The target is an ESAT-6-like protein from Nocardia.

Target sequence: MSDHMLYDEATMTELFNNLNENYAKLQQEGENLETAAAKLSQAWEGNAALAGFTTVKSKWDNEFGDTLVILNKVAAAVENALQRALGTDQKIGDGFSF

Starting binder sequence: QRELIREIVRSLRRILRILVEENKQIVRLFERLVRDDDDDDDEDEEIERELIRPAERLFKIAFEMFAIFLAAFEQ

Predicted starting complex, target first:
């Protein structure tokens, strides 16, 4: 049994689809986090922890946003590499959805 | 307050778990793709570098957030 038999188009496409599904889940959890953090900031008015939380939350927002951008760039690079590995340029250009 | 902190911790945990799984999937894809294109290693290394460092930074920030929560519980 060869690793090339495990790398067929269907298997590689499924792995790529999993990347996209996880990206959507990250966006949803990011929104859930934003909602809870906003409520916590209101509840922590006057609490000594609020300033530190606000600072760390701002750092998280910047890095999480950058991470989503990088994941999109990686997905595009993986798609291009997948097209090259499968040796068929027309499949990706002929309305194959990715 | 404690319910909101639980919600935040749950979301952070889920995000970090998804990022770990995403990283594993991307590494698996690169390993399969690189084995078919040995002459072009520079592109693969650049992509791998771009994946690992953001996840590390998010883990560190999440631990900073956990430390703030622990200190708040002691008050």
């Amino acid at each position: 049994m060869s690793d090339h038999m495990l790398y067929d188009e269907a298997t590689m496409t499924e792995l790529f689809n999993n990347l996209n599904e996880n990206y959507a889940k990250l966006q949803q959890e990011g929104e859930n986090l934003e909602t809870a953090a906003a409520k916590l900031s209101q509840a922590w008015e006057g609490n000594a922890a609020l300033a530190g939380f606000t600072t760390v939350k701002s750092k998280w927002d910047n890095e999480f946003g950058d991470t989503l951008v990088i994941l999109n760039k990686v997905a595009a690079a993986v798609e291009n590499a997948l097209q090259r590995a499968l040796g068929t340029d027309q499949k990706i250009g002929d309305g194959f959805s990715f | 307050q404690r319910e909101l902190i639980r919600e935040i911790v749950r979301s952070l945990r889920r995000i970090l778990r998804i990022l770990v799984e995403e990283n594993k999937q991307i590494v698996r894809l690169f390993e399969r793709l690189v084995r078919d294109d040995d002459d072009d290693d520079d592109e693969d290394e650049e992509i791998e570098r771009e994946l690992i460092r953001p996840a590390e930074r998010l883990f560190k920030i999440a631990f900073e957030m956990f430390a703030i929560f622990l200190a708040a519980f002691e008050q």

All structures and binding outcomes here are computed predictions, not experimental measurements.

According to the structural model, Leu4Ile increases binding and gives the best design so far. Both side chains, early in the binder's first helix, lie against target Lys39 and Leu40. Binder Glu7 gains a salt bridge to Lys39, and binder Glu22 a hydrogen bond to the target's Tyr23 backbone. Isoleucine may seat the helix differently, though its own contacts do not explain the gain.

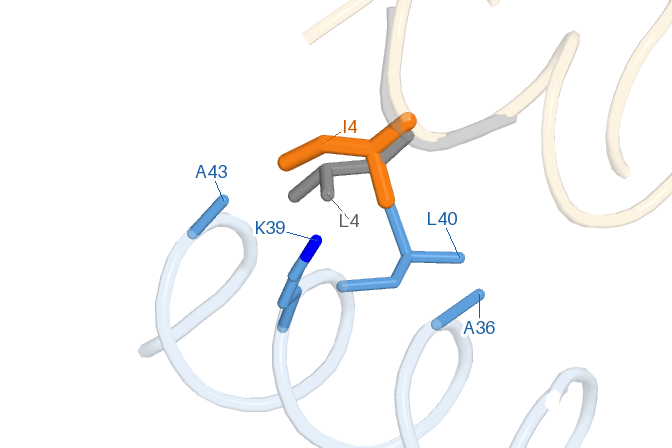
Leu4Ile beside target Lys39 and Leu40, with the old side chain gray, the new one orange and target residues blue. Here and below, any dashes link polar atoms that lie close in one sampled model; a bond that most other predictions lack is treated as absent in the text.

The variant with Glu7Ala and Leu33Ala is predicted to bind worse than the best design so far and is dropped. Binder position 7 loses its salt bridge to target Lys39. Leu33, late in the first helix, covers target Met12, Ala81 and Leu82, whereas alanine only grazes target Tyr7. Uncovering that hydrophobic patch is a plausible cost, but neither mutation is tested alone.

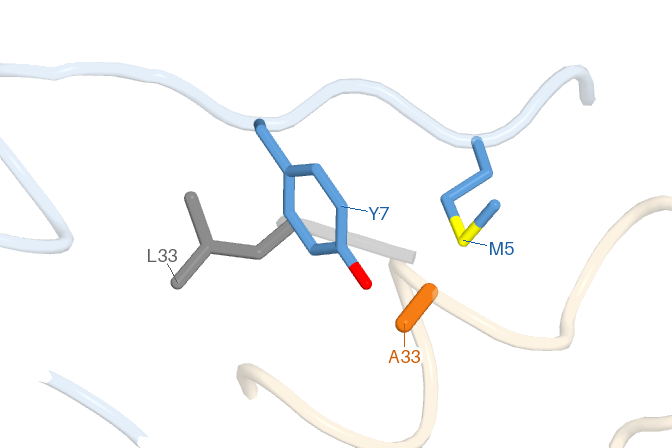
Leu33Ala near target Met5 and Tyr7, with the old binder laid onto the new pose.

With Ile4Leu and Ile5Val, predicted binding is essentially unaffected, and neither is kept. Binder position 4 still meets target Lys39 and Leu40, and the smaller Val5 still reaches Leu40. Binder Glu7 loses its salt bridge, which suggests that this pairing is dispensable.

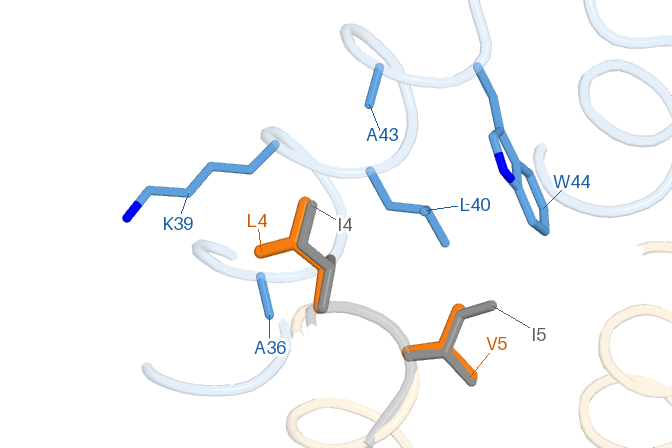
Ile4Leu and Ile5Val near target Lys39, Leu40 and Trp44.

Combining Glu7Tyr, Glu22Met and Leu33Met leaves the binder likely on par with the best design so far, which stays. Binder Tyr7 trades the salt bridge for packing against target Asn32 and Ala36. Met22 replaces a hydrogen bond to the target's Tyr23 backbone with packing on that residue, while Met33 keeps target Met12 and Ala81 but loses Leu82. These exchanges may offset one another.

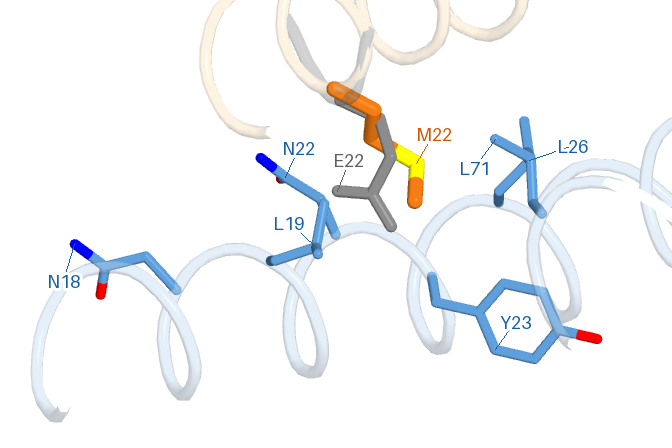
Glu22Met among target Leu19, Asn22, Tyr23 and Leu71.

Introduced together, Ile8Val, Asn23Ser and Arg32Ile have little effect on predicted binding and are set aside. The shorter binder Val8 holds target Ala36 and Leu40 but no longer reaches Leu33 or Phe53. Ser23 gives up a marginal contact with target Leu71, and Ile32 rests on target Tyr7 instead of engaging Asp8 and Met12. New packing of binder Ile5 on target Trp44 may help compensate.

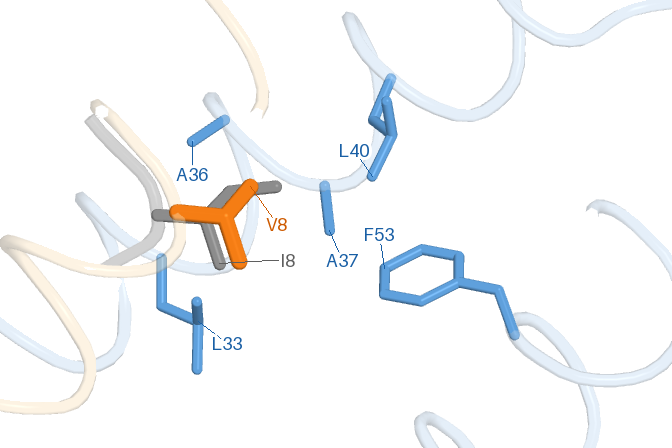
Ile8Val near target Leu33, Ala36, Leu40 and Phe53.

Modelled engagement of the target strengthens with Glu22Gln and Gln25Asn, and both are carried forward. Midway along the first helix, binder Glu22 packs against target Leu19, Asn22 and Leu71 and hydrogen-bonds to the Tyr23 backbone. Gln22 stays against both leucines and hydrogen-bonds to the target's Leu19 backbone and Asn22. A neutral amide is probably easier to bury here than a charge. Binder position 25 remains peripheral, but its share cannot be separated.

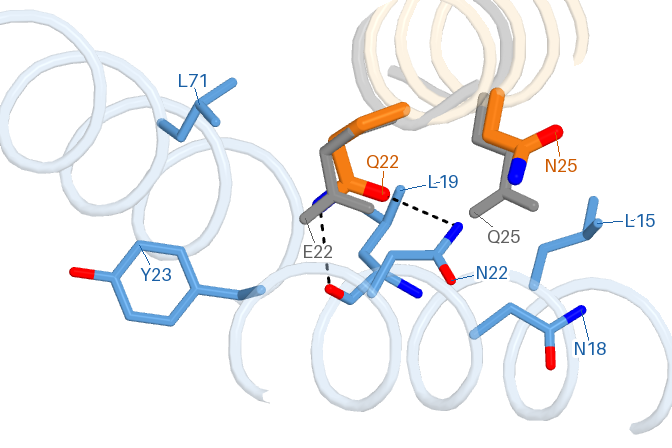
Glu22Gln and Gln25Asn near target Leu19, Asn22, Tyr23 and Leu71.

In the model, Ile47Phe with Glu48Ser decreases binding, so the pair is discarded. Neither original residue, early in the binder's second helix, makes steady contact with the target. Phe47 reaches target Val74 and Ala77, while Ser48 stays clear. Meanwhile binder Leu19 and Pro54 lose target Thr67, and binder Leu33 loses target Leu82, so the ring may gain its contacts by shifting the binder.

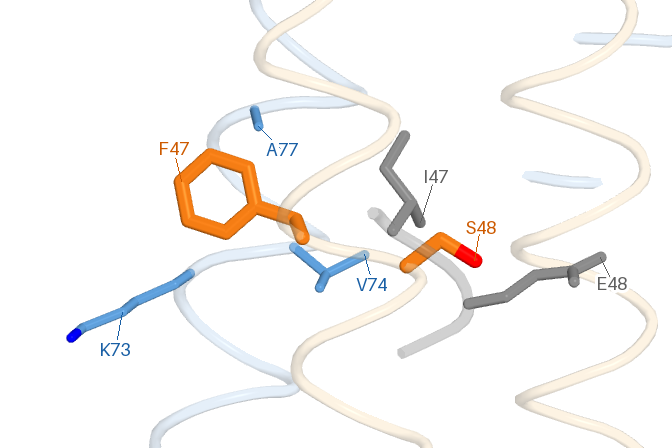
Ile47Phe and Glu48Ser near target Lys73, Val74 and Ala77, with the old binder laid onto the new pose.

Against the best design so far, Ile47Phe with Leu51Ala is expected to bind worse and is not retained. Binder Phe47 again meets target Val74. Leu51 brushes target Ile70, Leu71 and Val74, and alanine falls short of Leu71. Binder Gln22 also loses Leu71 and its hydrogen bond to target Asn22. The shared phenylalanine is a suspect, though it is not isolated.

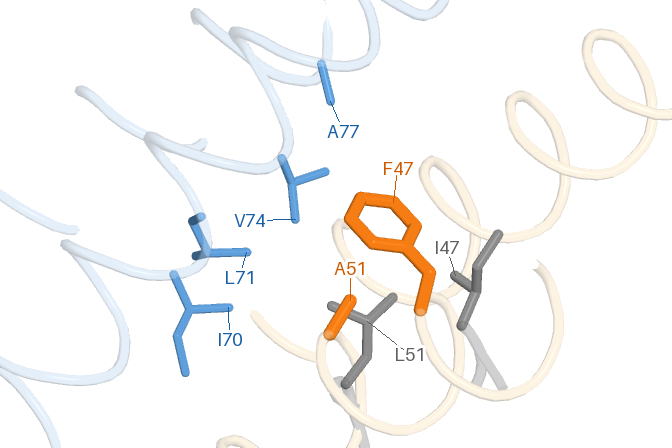
Leu51Ala and Ile47Phe near target Ile70, Leu71 and Val74.

With Ala62Ser, predicted binding suffers greatly, and alanine stays. Binder Ala62, in the second helix, only skims target Trp60, whereas serine hydrogen-bonds to it. That bond may not repay the cost of placing a hydroxyl in hydrophobic surroundings, and serine also favors a helix less than alanine does.

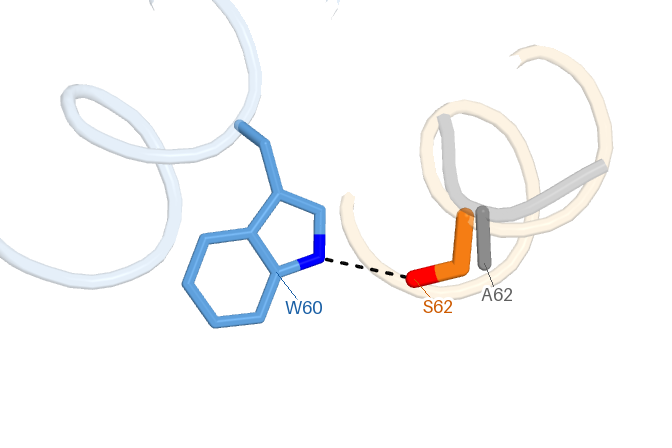
Ala62Ser beside target Trp60.

The variant with Gln1Ser, Ile47Phe and Ala62Ser is likely a looser binder than the best design so far and is dropped. At the binder's N-terminus, a hydrogen bond to the target's Ala43 backbone gives way to one with Trp44. Binder Phe47 meets target Val74 and Ser62 bonds to target Trp60, as before. The predicted loss is smaller than with Ala62Ser alone, for reasons the contacts leave unclear.

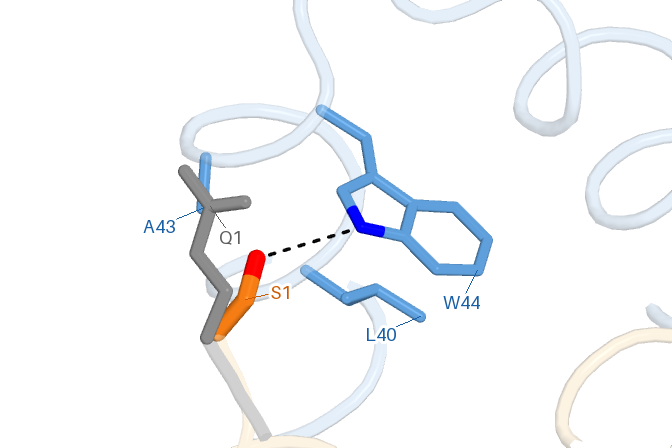
Gln1Ser near target Leu40, Ala43 and Trp44.

Arg32Lys has no appreciable effect on computed binding, and arginine is retained. Both residues, late in the binder's first helix, rest against target Met12. Their similar charge and long aliphatic stems probably make them interchangeable here.

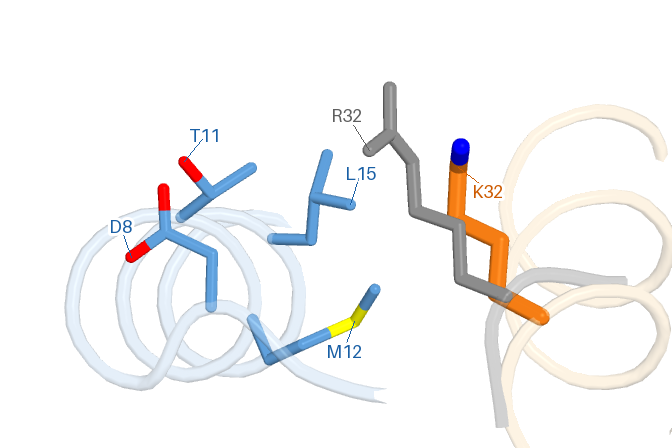
Arg32Lys near target Asp8, Thr11, Met12 and Leu15.

Predicted engagement of the target falls sharply with Leu12Pro, which is rejected. Binder Leu12 spans target Leu33 and Trp60, but proline keeps only Trp60. Binder Ile5 and Ile68 also lose target Leu40 and Trp44, respectively. Proline removes hydrophobic bulk and cannot donate a backbone hydrogen bond, so it probably distorts the first helix as well.

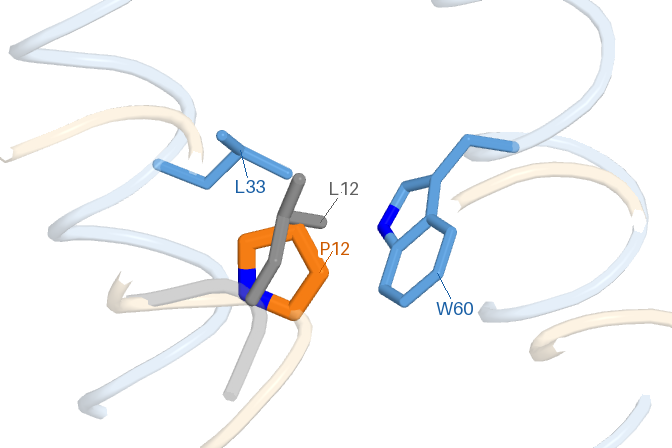
Leu12Pro beside target Leu33 and Trp60.

According to the structural model, Leu29Val decreases binding, so leucine stays. Binder Leu29 reaches from the first helix into a hydrophobic patch of target Met12, Leu15, Phe16, Leu19 and Val78. Valine keeps only Leu15 and Val78 and appears too short to fill the site.

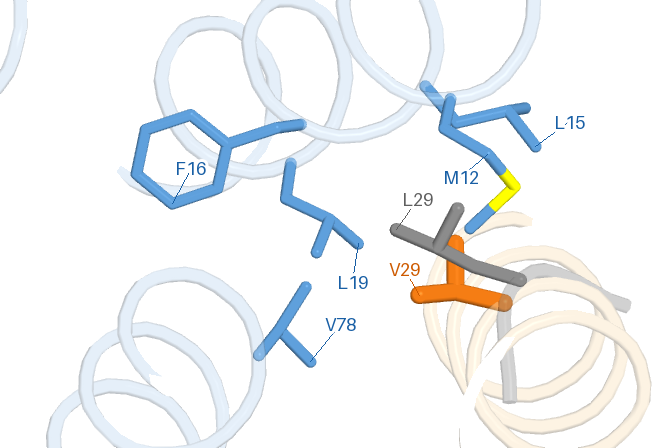
Leu29Val among target Met12, Leu15, Phe16, Leu19 and Val78.

Compared with the best design so far, Ile4Phe is predicted to bind about equally well and is not adopted. The binder's new ring keeps target Lys39 and Leu40 and adds Ala43, while binder Glu7 loses its salt bridge. This site seems to have room for bulk without rewarding it.

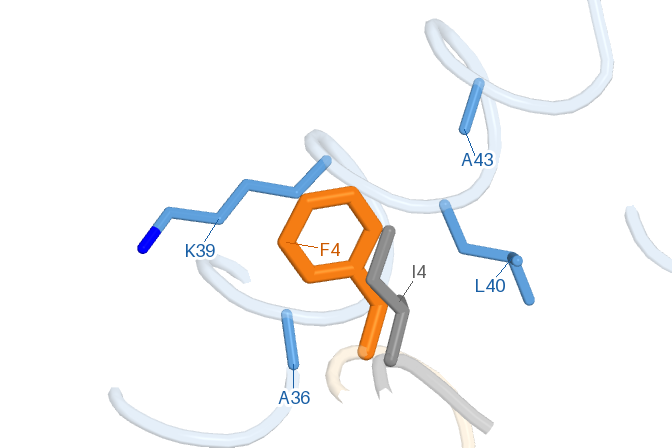
Ile4Phe near target Lys39, Leu40 and Ala43.

With Ser11Ile, Ile26Leu and Asp44Ile, predicted binding improves, and this variant becomes the best design so far. Binder Ser11 packs only against target Leu33, whereas isoleucine also covers Glu29 and Asn32. Binder Leu26 keeps target Leu19 and Val74 and adds Ala75. Position 44 of the binder makes no steady target contact either way. Broader nonpolar packing plausibly outweighs the loss of binder Gln22's hydrogen bond to target Asn22, though no single mutation can be credited.

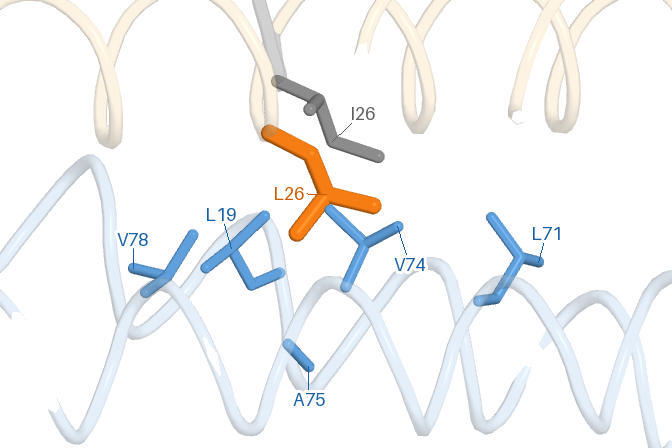
Ile26Leu among target Leu19, Val74 and Ala75.

The variant with Ile4Leu and Leu12Lys is likely far looser than the best design so far and is discarded. The neighbors are unchanged: target Lys39 and Leu40 for binder position 4, and target Leu33 and Trp60 for position 12. Since Leu4 was tolerated alongside Val5, the likelier cause is lysine's charge entering a hydrophobic site with no salt-bridge partner.

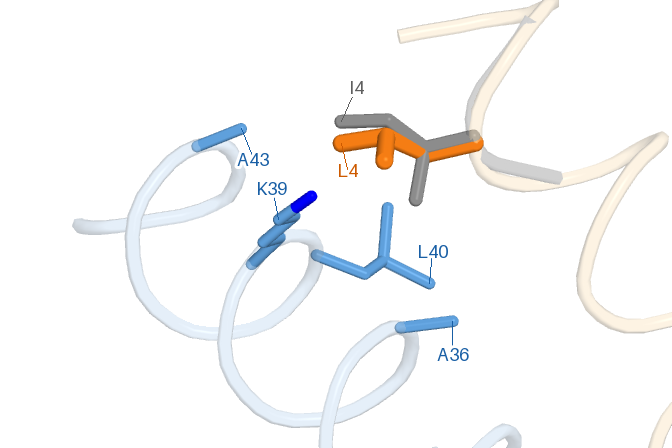
Ile4Leu near target Ala36, Lys39, Leu40 and Ala43.

When introduced into this binder, Met65Leu leaves predicted binding about the same, and methionine is kept. Binder Met65, in the second helix, lies across target Val56, Lys57 and Trp60. Leucine keeps Val56 and swaps the others for Phe53, apparently an even hydrophobic trade.

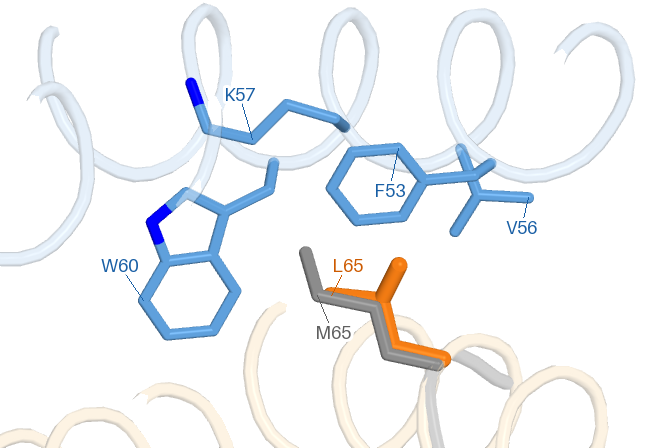
Met65Leu among target Phe53, Val56, Lys57 and Trp60.

The best design overall carries Leu4Ile, Ser11Ile, Glu22Gln, Gln25Asn, Ile26Leu and Asp44Ile. It is predicted to bind far better than the starting binder, with a confidently modelled interface.

Final binder sequence: QREIIREIVRILRRILRILVEQNKNLVRLFERLVRDDDDDDDEIEEIERELIRPAERLFKIAFEMFAIFLAAFEQ

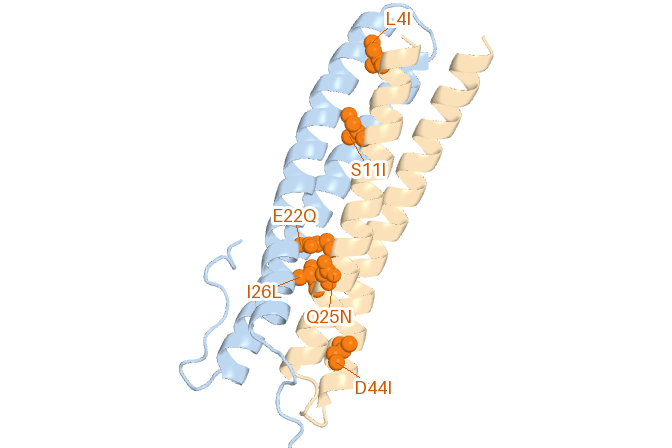
The whole final complex, with the target pale blue, the binder pale orange and side chains that differ from the start as orange spheres.

The predictions favor two binder helices that cover a long hydrophobic face of the target. At one end, nonpolar binder residues 4, 5, 8, 68 and 69 gather around target Leu40, Trp44 and Phe53. In the middle, binder Leu12, Ile15, Leu58, Ile61 and Met65 surround target Trp60. At the other end, binder Leu26, Leu29, Phe30 and Leu33 cover target Met12, Leu15, Leu19, Val74, Val78 and Ala81. Modelled salt bridges line the edges, including binder Arg14 to target Glu29, Arg57 to Glu63, and Glu64 to Lys59.

Within the binder, the predictions favor leucine at 12 and 29 and alanine at 62. Less certainly, because they come from combined mutations, they favor a long hydrophobic residue at 33, a neutral amide at 22, isoleucine at 11 and leucine at 26. Positions 4, 32 and 65 tolerate some substitution. The predictions argue against proline or lysine at 12, shortening 29, serine at 62 and, tentatively, phenylalanine at 47. An added contact or hydrogen bond does not by itself mean stronger predicted binding.